A glutamate set among the hydrophobic side chains of a helix was the most distinctive residue of the site on the target, the PTS system lactose-specific EIIA component.

Target sequence: MTREELELTTIEIVAFAGDARSKYLGALEAANKGDFNKAEELIEEGNECIQEAHKTQTSMIQAEAAGEKIDVGFLVVHAQDHLMTVMLLRDLVKNFINLYKKCN

Starting nanobody sequence: ELQLVESGGGLVQAGGSLTVSCAASGFTVSTSTMGWSRQAPGKERELVAGIAHEGGTHYADTVKGRFTISRDNAKNTLYLQMNSLKPEDTAMYYCARMVRIEIGPPPAKFYWGQGTQVTVSG

Predicted complex (target, then binder):
């Protein structure tokens, strides 16, 4: 991939990860207010956003495995940081929702 | 048919401003990851600005604070506002679009327009 192509791909990953983050944080807010149906809807929307980001990441991994040189610089690390932190948030959001259910 | 048509290039004095436009057809600009690239004579093409599908923007360090990428959804057009232009900004400017490919390498396909020349004198 050229540097230019890698930068555009990275921007897309960060964008989908950001969308997922917003959905999960919204789910926590809804659960805090006792609206667990809304919380579940937002989690599903966040999961869809993570799937889109992960597809792009998987395609980069497949390109490298097929012999294409991927320049792993700070841009790629930045995109990876966004994706990994939101995946952790995805795992935690379910635990927080269960906690809210026990408190109500 | 997918088309990217740049316009608005020209000659401008150092310190001046210019806006280049990219009219898109065959896809929706407001939901696409797009960018502006430039190529100076004898140099490699470089991305100077990008805009993600949700509106987040990215700029090369060499143009940050001087260039602004934006889009007009009603006109299906991508813009690059260039301020405080320098002679080193002289280049052919290209509108770029990324389309994610779900199967096989490379991970995406990239489309460029024909380019519009920006020349900064002085």
């Amino acid at each position: 991939m050229t540097r230019e192509e890698l930068e555009l791909t990275t921007i897309e990953i960060v964008a989908f990860a950001g969308d997922a983050r917003s959905k999960y944080l919204g789910a926590l807010e809804a659960a805090n207010k006792g609206d667990f149906n809304k919380a579940e809807e937002l989690i599903e929307e966040g999961n869809e956003c993570i799937q889109e980001a992960h597809k792009t990441q998987t395609s980069m991994i497949q390109a490298e495995a097929a012999g294409e040189k991927i320049d792993v610089g700070f841009l790629v690390v930045h995109a990876q940081d966004h994706l990994m932190t939101v995946m952790l948030l995805r795992d935690l959001v379910k635990n927080f929702i269960n906690l809210y259910k026990k408190c109500n | 048919e997918l088309q990217l048509v740049e316009s608005g290039g020209g000659l401008v004095q150092a310190g001046g401003s210019l806006t280049v436009s990219c009219a898109a057809s065959g896809f929706t600009v407001s939901t696409s990851t797009m960018g502006w690239s430039r190529q100076a004579p004898g140099k490699e093409r470089e991305l100077v600005a990008g805009i993600a599908h949700e509106g987040g923007t990215h700029y090369a360090d060499t143009v940050k604070g001087r260039f602004t990428i934006s889009r007009d959804n009603a006109k299906n057009t991508l813009y690059l506002q260039m301020n405080s232009l320098k002679p080193e900004d002289t280049a052919m400017y290209y509108c770029a679009r990324m389309v994610r490919i779900e199967i096989g390498p490379p991970p995406a396909k990239f489309y460029w327009g024909q380019g519009t020349q920006v020349t900064v004198s002085g």

Numbering is sequential along each chain. The glutamate, target E12, met binder T33 in CDR1 and M98 and R100 in CDR3. The nanobody framework lay against target E4 to L8, CDR2 extended along the helix to D19, and CDR3 reached a second helical stretch, E52 to A63. All structures and effects on binding were computed, not measured, and reflect how a structure prediction model judged the interface. Each variant was built on and compared with the incumbent, the best design so far.

## Variant 1: positions 35 and 104

G35->N and G104->F replaced binder glycines that grazed target L8 and Q62, respectively. Predicted affinity decreased. The model could not place the variant reliably, so contacts did not reveal which substitution was responsible.

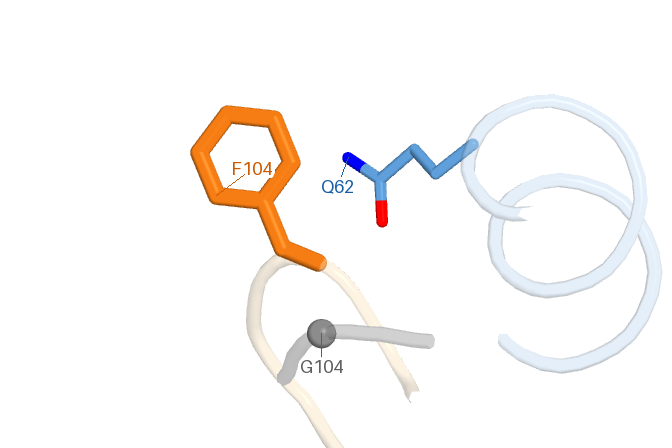
G104->F beside target Q62, with the old residue in gray, the new one in orange and the target's in blue. The close-ups each come from a single predicted structure, whose polar contacts are dashed; the text counts only contacts that most of the models share.

## Variant 2: position 108

A108->L enlarged a CDR3 alanine that had only marginal contact with target T9. Predicted binding was greatly improved, and the variant became the incumbent. L108 packed against target M1 and S59, probably filling space that alanine left open. Binder T33 also gained packing with target L8 and E12. These gains apparently outweighed losses that included the salt bridge from binder E102 to target K55.

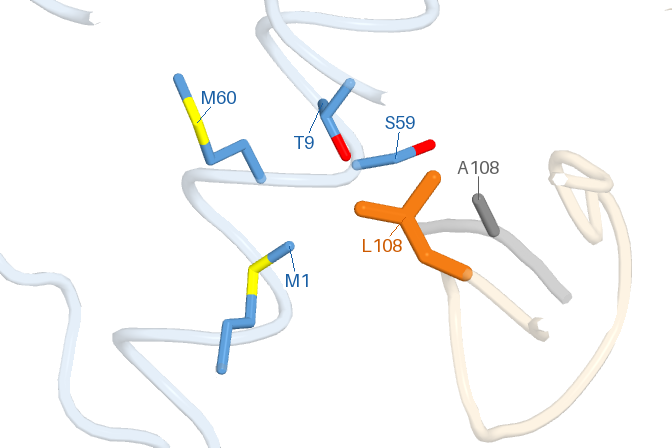
A108->L with target M1, T9, S59 and M60.

## Variant 3: positions 53 and 100

H53->L was combined with R100->H. Binder H53 had rested on target F16, while R100 formed salt bridges with target E12 and E52, hydrogen-bonded to T56 and lay against the like-charged K55. The variant ranked lower. L53 still touched F16, and H100 hydrogen-bonded to target E12 and S59, but the salt bridges were gone. A shorter, mostly neutral histidine was probably a poorer partner for the glutamates.

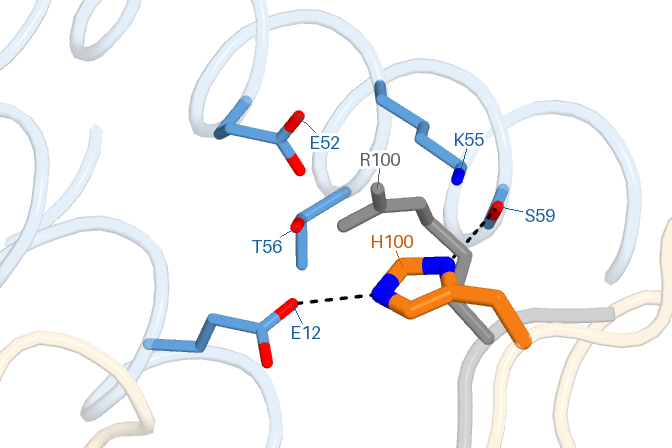
R100->H with target E12, E52, K55, T56 and S59.

## Variant 4: positions 58 and 100

H58->L changed a CDR2 residue lying on target I11, and R100->D reversed the charge facing target E12 and E52. Predicted binding was reduced. L58 kept the I11 contact, whereas D100 made only a hydrogen bond to target S59. Losing the salt bridges and placing an acid near the glutamates seemed the likelier cause.

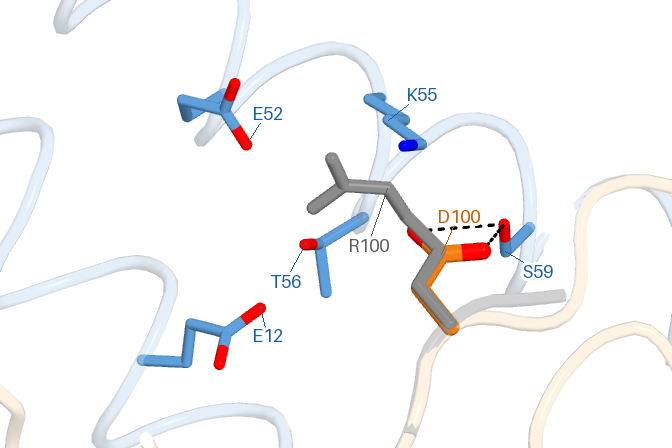
R100->D among target E12, E52, K55, T56 and S59.

## Variant 5: positions 54 and 100

E54->Y removed a negative charge close to target D19, while R100->I replaced the arginine bridging target E12 and E52. Predicted affinity decreased sharply. No dependable complex emerged. Isoleucine cannot form salt bridges, which may have contributed, but the effect of the bulky tyrosine could not be separated.

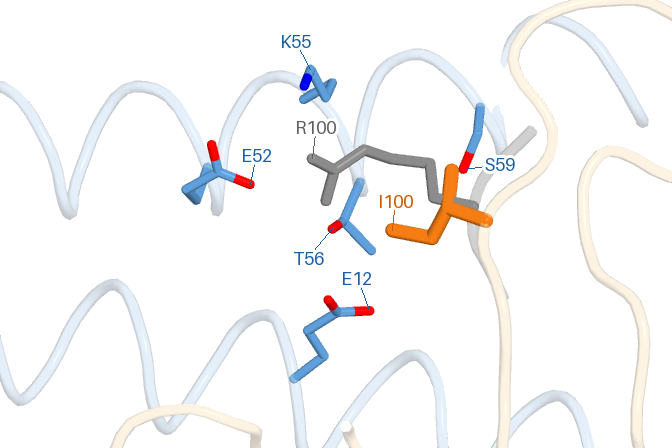
R100->I near target E12, E52, K55 and T56.

## Variant 6: position 110

F110->K exchanged a CDR3 ring that sat against target M1, E5 and L8 for a flexible, charged side chain. By the model, this variant was far less likely to bind. Its position on the target was uncertain, but the single substitution suggested that hydrophobic packing mattered more here than a possible charge pair with E5.

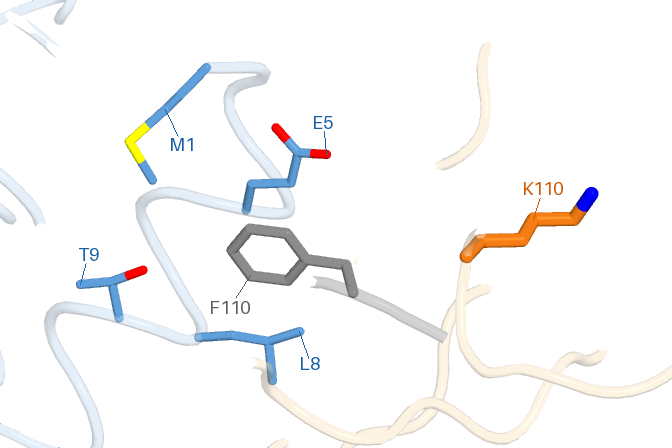
F110->K, laid onto the earlier design's pose, with target M1, E5, L8 and T9.

## Variant 7: positions 33 and 102

T33->K was paired with E102->D. Binder T33 had touched target L8 and hydrogen-bonded to E12, whereas binder E102 had no persistent partner. The variant ranked far lower, and the model found no convincing arrangement of the chains. Lysine may have been too long for the threonine's place, despite a charge complementary to E12.

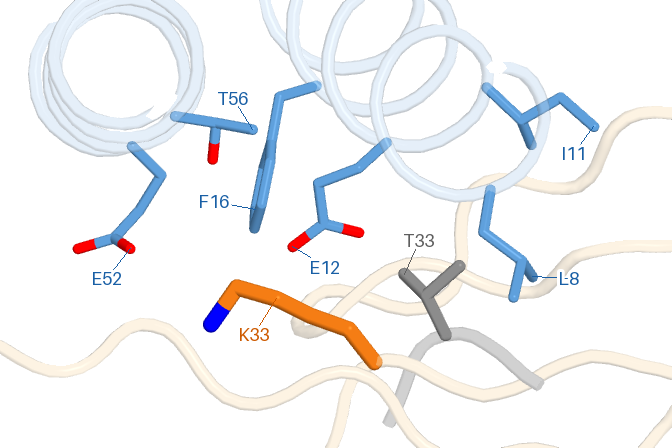
T33->K with target L8, I11, E12, F16, E52 and T56.

## Variant 8: positions 100 and 108

R100->A shortened the side chain that reached target E12, E52 and T56, and L108->Y replaced the leucine on target M1 and S59. Predicted binding was strongly reduced. A100 touched only target K55. Y108 packed against target M1, A63 and E68 and hydrogen-bonded to E68, which apparently could not offset the loss of the arginine's interactions.

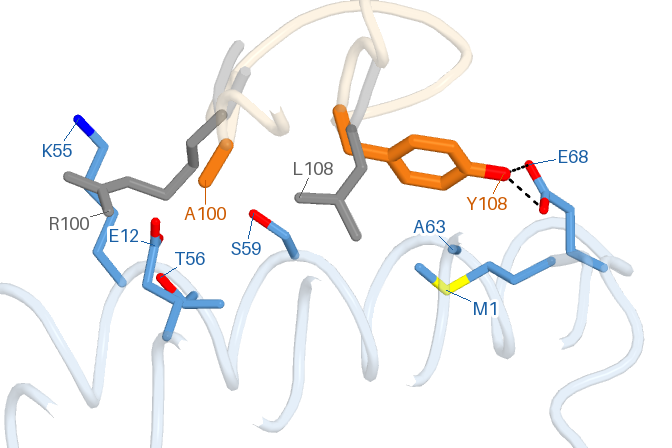
R100->A and L108->Y with target M1, E12, K55, A63 and E68.

## Variant 9: position 35

G35->F put a large ring at a framework position where glycine had just brushed target L8. There was a large decrease in predicted affinity. The complex could not be modelled with confidence. Taken with the earlier asparagine variant, this suggested little room for a side chain between this position and the target helix.

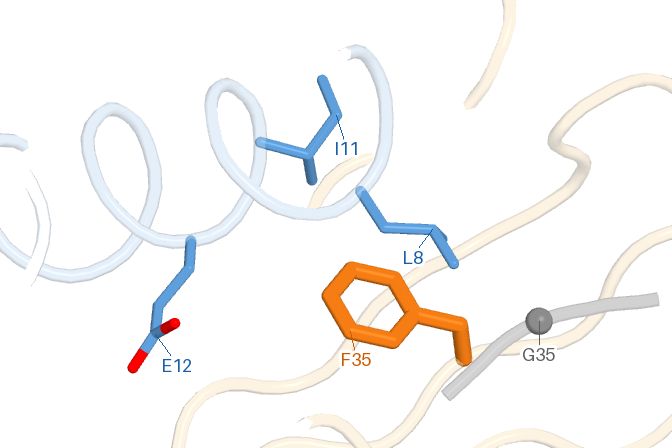
G35->F beside target L8, I11 and E12.

## Variant 10: positions 58 and 110

H58->M altered the contact with target I11, and F110->N removed the ring against target M1, E5 and L8. The variant ranked far below the incumbent and had no well-defined binding mode. As with lysine at binder position 110, lost hydrophobic packing was a plausible cause, although M58 may have contributed.

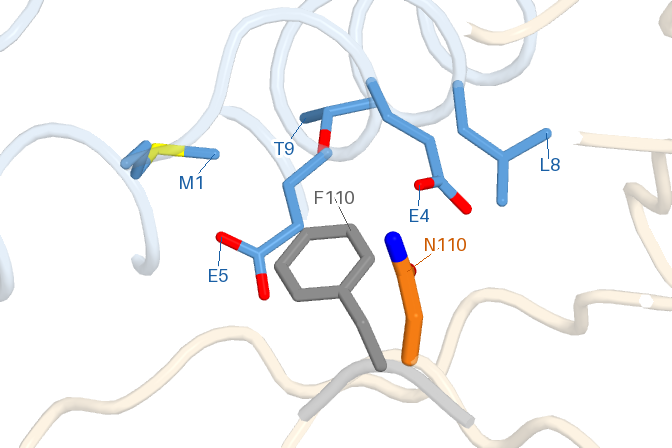
F110->N with target M1, E4, E5, L8 and T9.

## Variant 11: positions 33 and 53

T33->R replaced the threonine on target L8 and E12, and H53->M the histidine on target F16. Predicted affinity decreased markedly. R33 formed salt bridges with target E12 and E52, and M53 packed against F16 and E52, but binder R100 lost its bridge to E12. The new arginine may have competed with the existing one instead of adding to it.

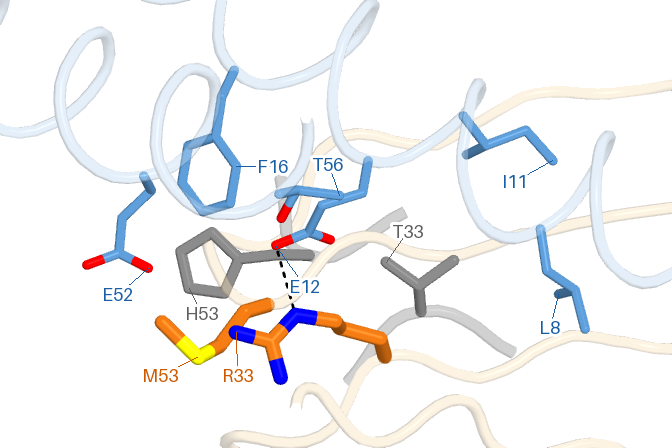
T33->R and H53->M with target L8, E12, F16 and E52.

## Variant 12: positions 101 and 108

I101->P changed a CDR3 residue with no stable target contact, and L108->F changed the leucine against target M1 and S59. Predicted binding was reduced. P101 likewise lacked a steady partner, while F108 kept the leucine's contacts and added target T9 and M60. The contacts did not explain the result; proline may have strained the loop.

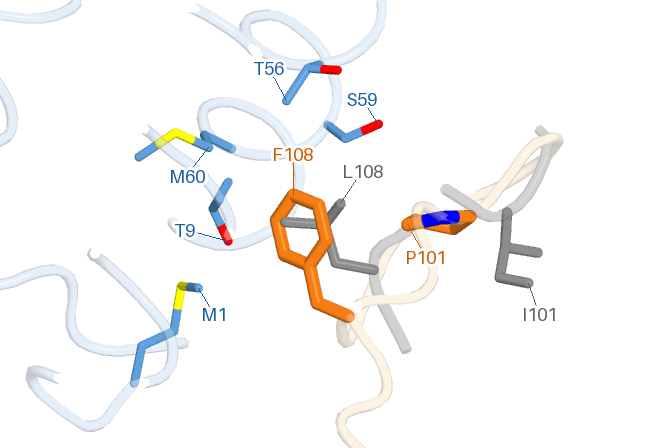
I101->P and L108->F with target M1, T9, T56, S59 and M60.

## Variant 13: positions 58 and 108

H58->G removed the side chain lying on target I11, and L108->I reshaped the one on target M1 and S59. By the model, the variant was less likely to bind. G58 scarcely reached I11, and I108 kept S59 but traded M1 for target M60. Either change in packing could have been responsible.

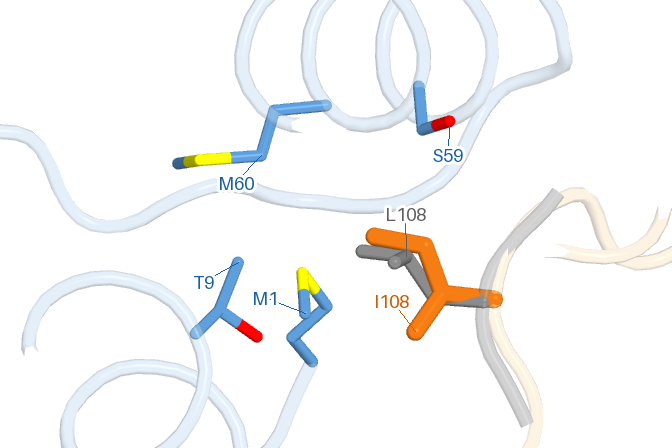
L108->I among target M1, T9, S59 and M60.

## Variant 14: positions 56 and 58

G56->V and H58->W enlarged two CDR2 residues: a glycine without a consistent contact and the histidine on target I11. Predicted affinity increased, and both substitutions were carried forward. V56 reached target A15, and W58 spanned target E7 and I11. Fuller coverage of the helix's hydrophobic face was the likely benefit, though neither substitution was tested alone.

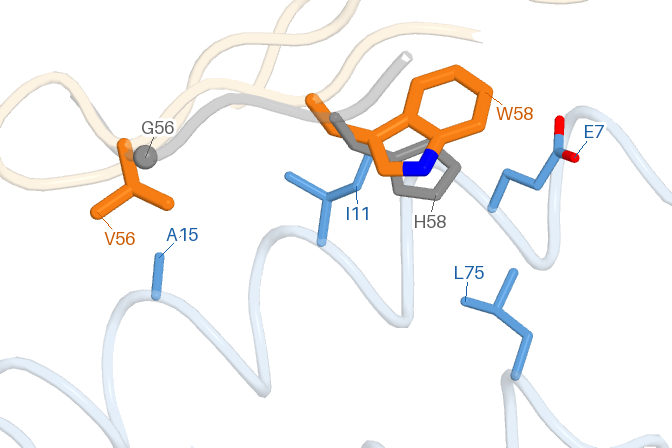
G56->V and H58->W with target E7, I11, A15 and L75.

## Variant 15: positions 53 and 54

H53->R was combined with E54->N. In the updated incumbent, H53 touched target F16 and hydrogen-bonded to D19, and binder E54 sat close to that same aspartate. The variant ranked higher and became the incumbent. R53 kept F16 and formed salt bridges with target E12 and E52, while binder R100 retained its own. N54 packed against target A15 and F16 and hydrogen-bonded to the A15 backbone. Together, the substitutions probably gave a better charge match to this acidic surface.

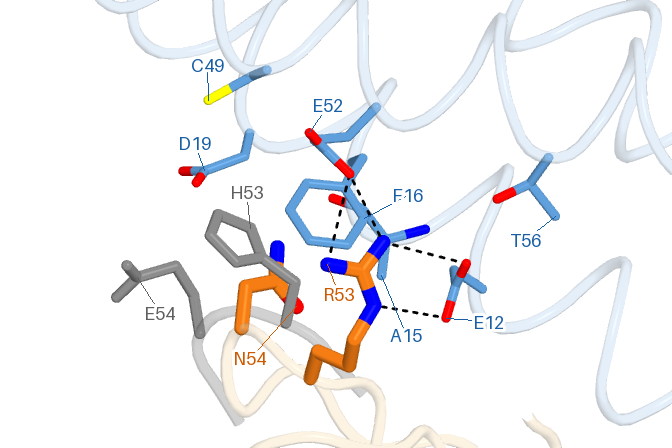
H53->R and E54->N with target E12, A15, F16, D19 and E52.

## Variant 16: position 56

V56->F placed an aromatic ring where valine had touched target A15. Predicted binding was essentially unchanged, and the incumbent kept its valine. F56 reached target I11 and V14 as well as A15, so the smaller residue may already have supplied the useful packing.

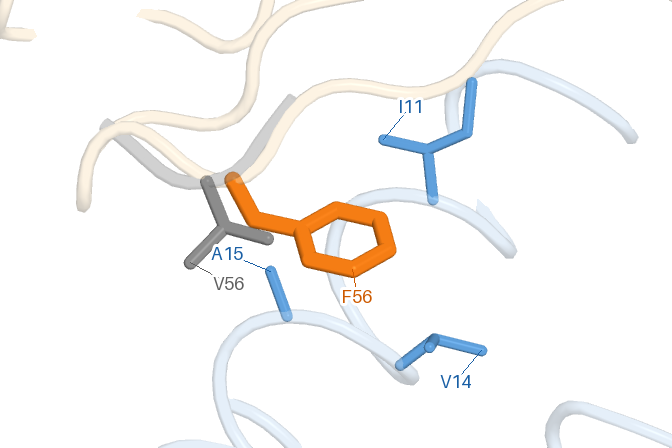
V56->F beside target I11, V14 and A15.

## Variant 17: positions 100 and 107

R100->L replaced the CDR3 arginine paired with target E12 and E52, and P107->Q replaced a proline resting on target S59, Q62 and A63. Predicted affinity decreased. L100 contacted only target K55, and Q107 merely skimmed S59. Binder E102 regained its salt bridge with K55, which apparently did not make up for the lost interactions.

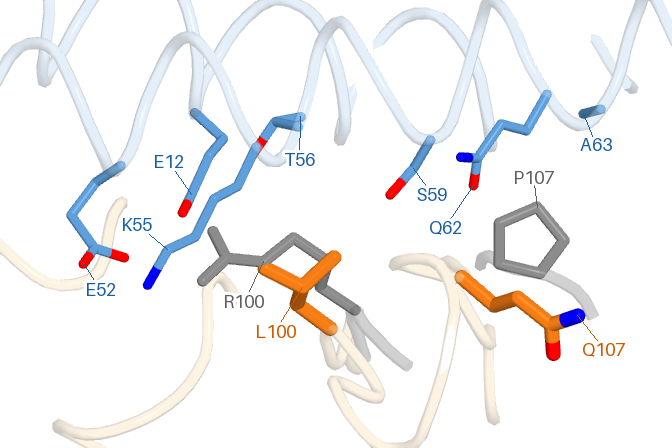
R100->L and P107->Q with target E12, E52, K55, S59, Q62 and A63.

## Overall design and preferences of the site

Variant 15 was the best design. It carried H53->R, E54->N, G56->V, H58->W and A108->L, ranked far higher than the start, and had a confidently predicted interface.

Final sequence: ELQLVESGGGLVQAGGSLTVSCAASGFTVSTSTMGWSRQAPGKERELVAGIARNGVTWYADTVKGRFTISRDNAKNTLYLQMNSLKPEDTAMYYCARMVRIEIGPPPLKFYWGQGTQVTVSG

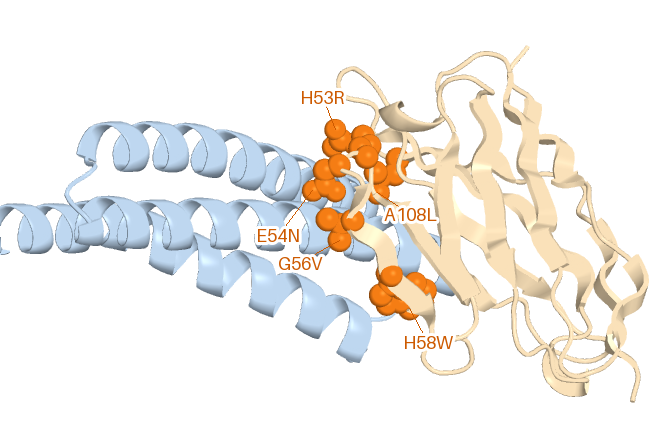
The final complex, with the target in pale blue, the binder in pale orange and side chains that differ from the start as orange spheres.

The predictions favored positive charge directed at target E12 and E52, supplied by binder R53 and R100, with neutral N54 in place of an acid near target D19. Every variant lacking R100 ranked lower, although each carried a second substitution. Placement appeared to matter, since variants with lysine or arginine instead of the small, hydrogen-bonding T33 ranked far lower.

Around this charged center, the predictions favored hydrophobic packing. The clearest evidence was for binder L108 on target M1 and S59, and binder F110 on target M1, E5 and L8. Binder V56 and W58 covered target A15 and I11, with phenylalanine serving about equally at position 56. Binder L47, M98 and P107 added packing, and framework S37, R45 and W112 engaged target E4, though none of these was tested alone. By the model, a binder should keep G35 and avoid long basic side chains at position 33, polar ones at 110 and loss of the arginine at 100.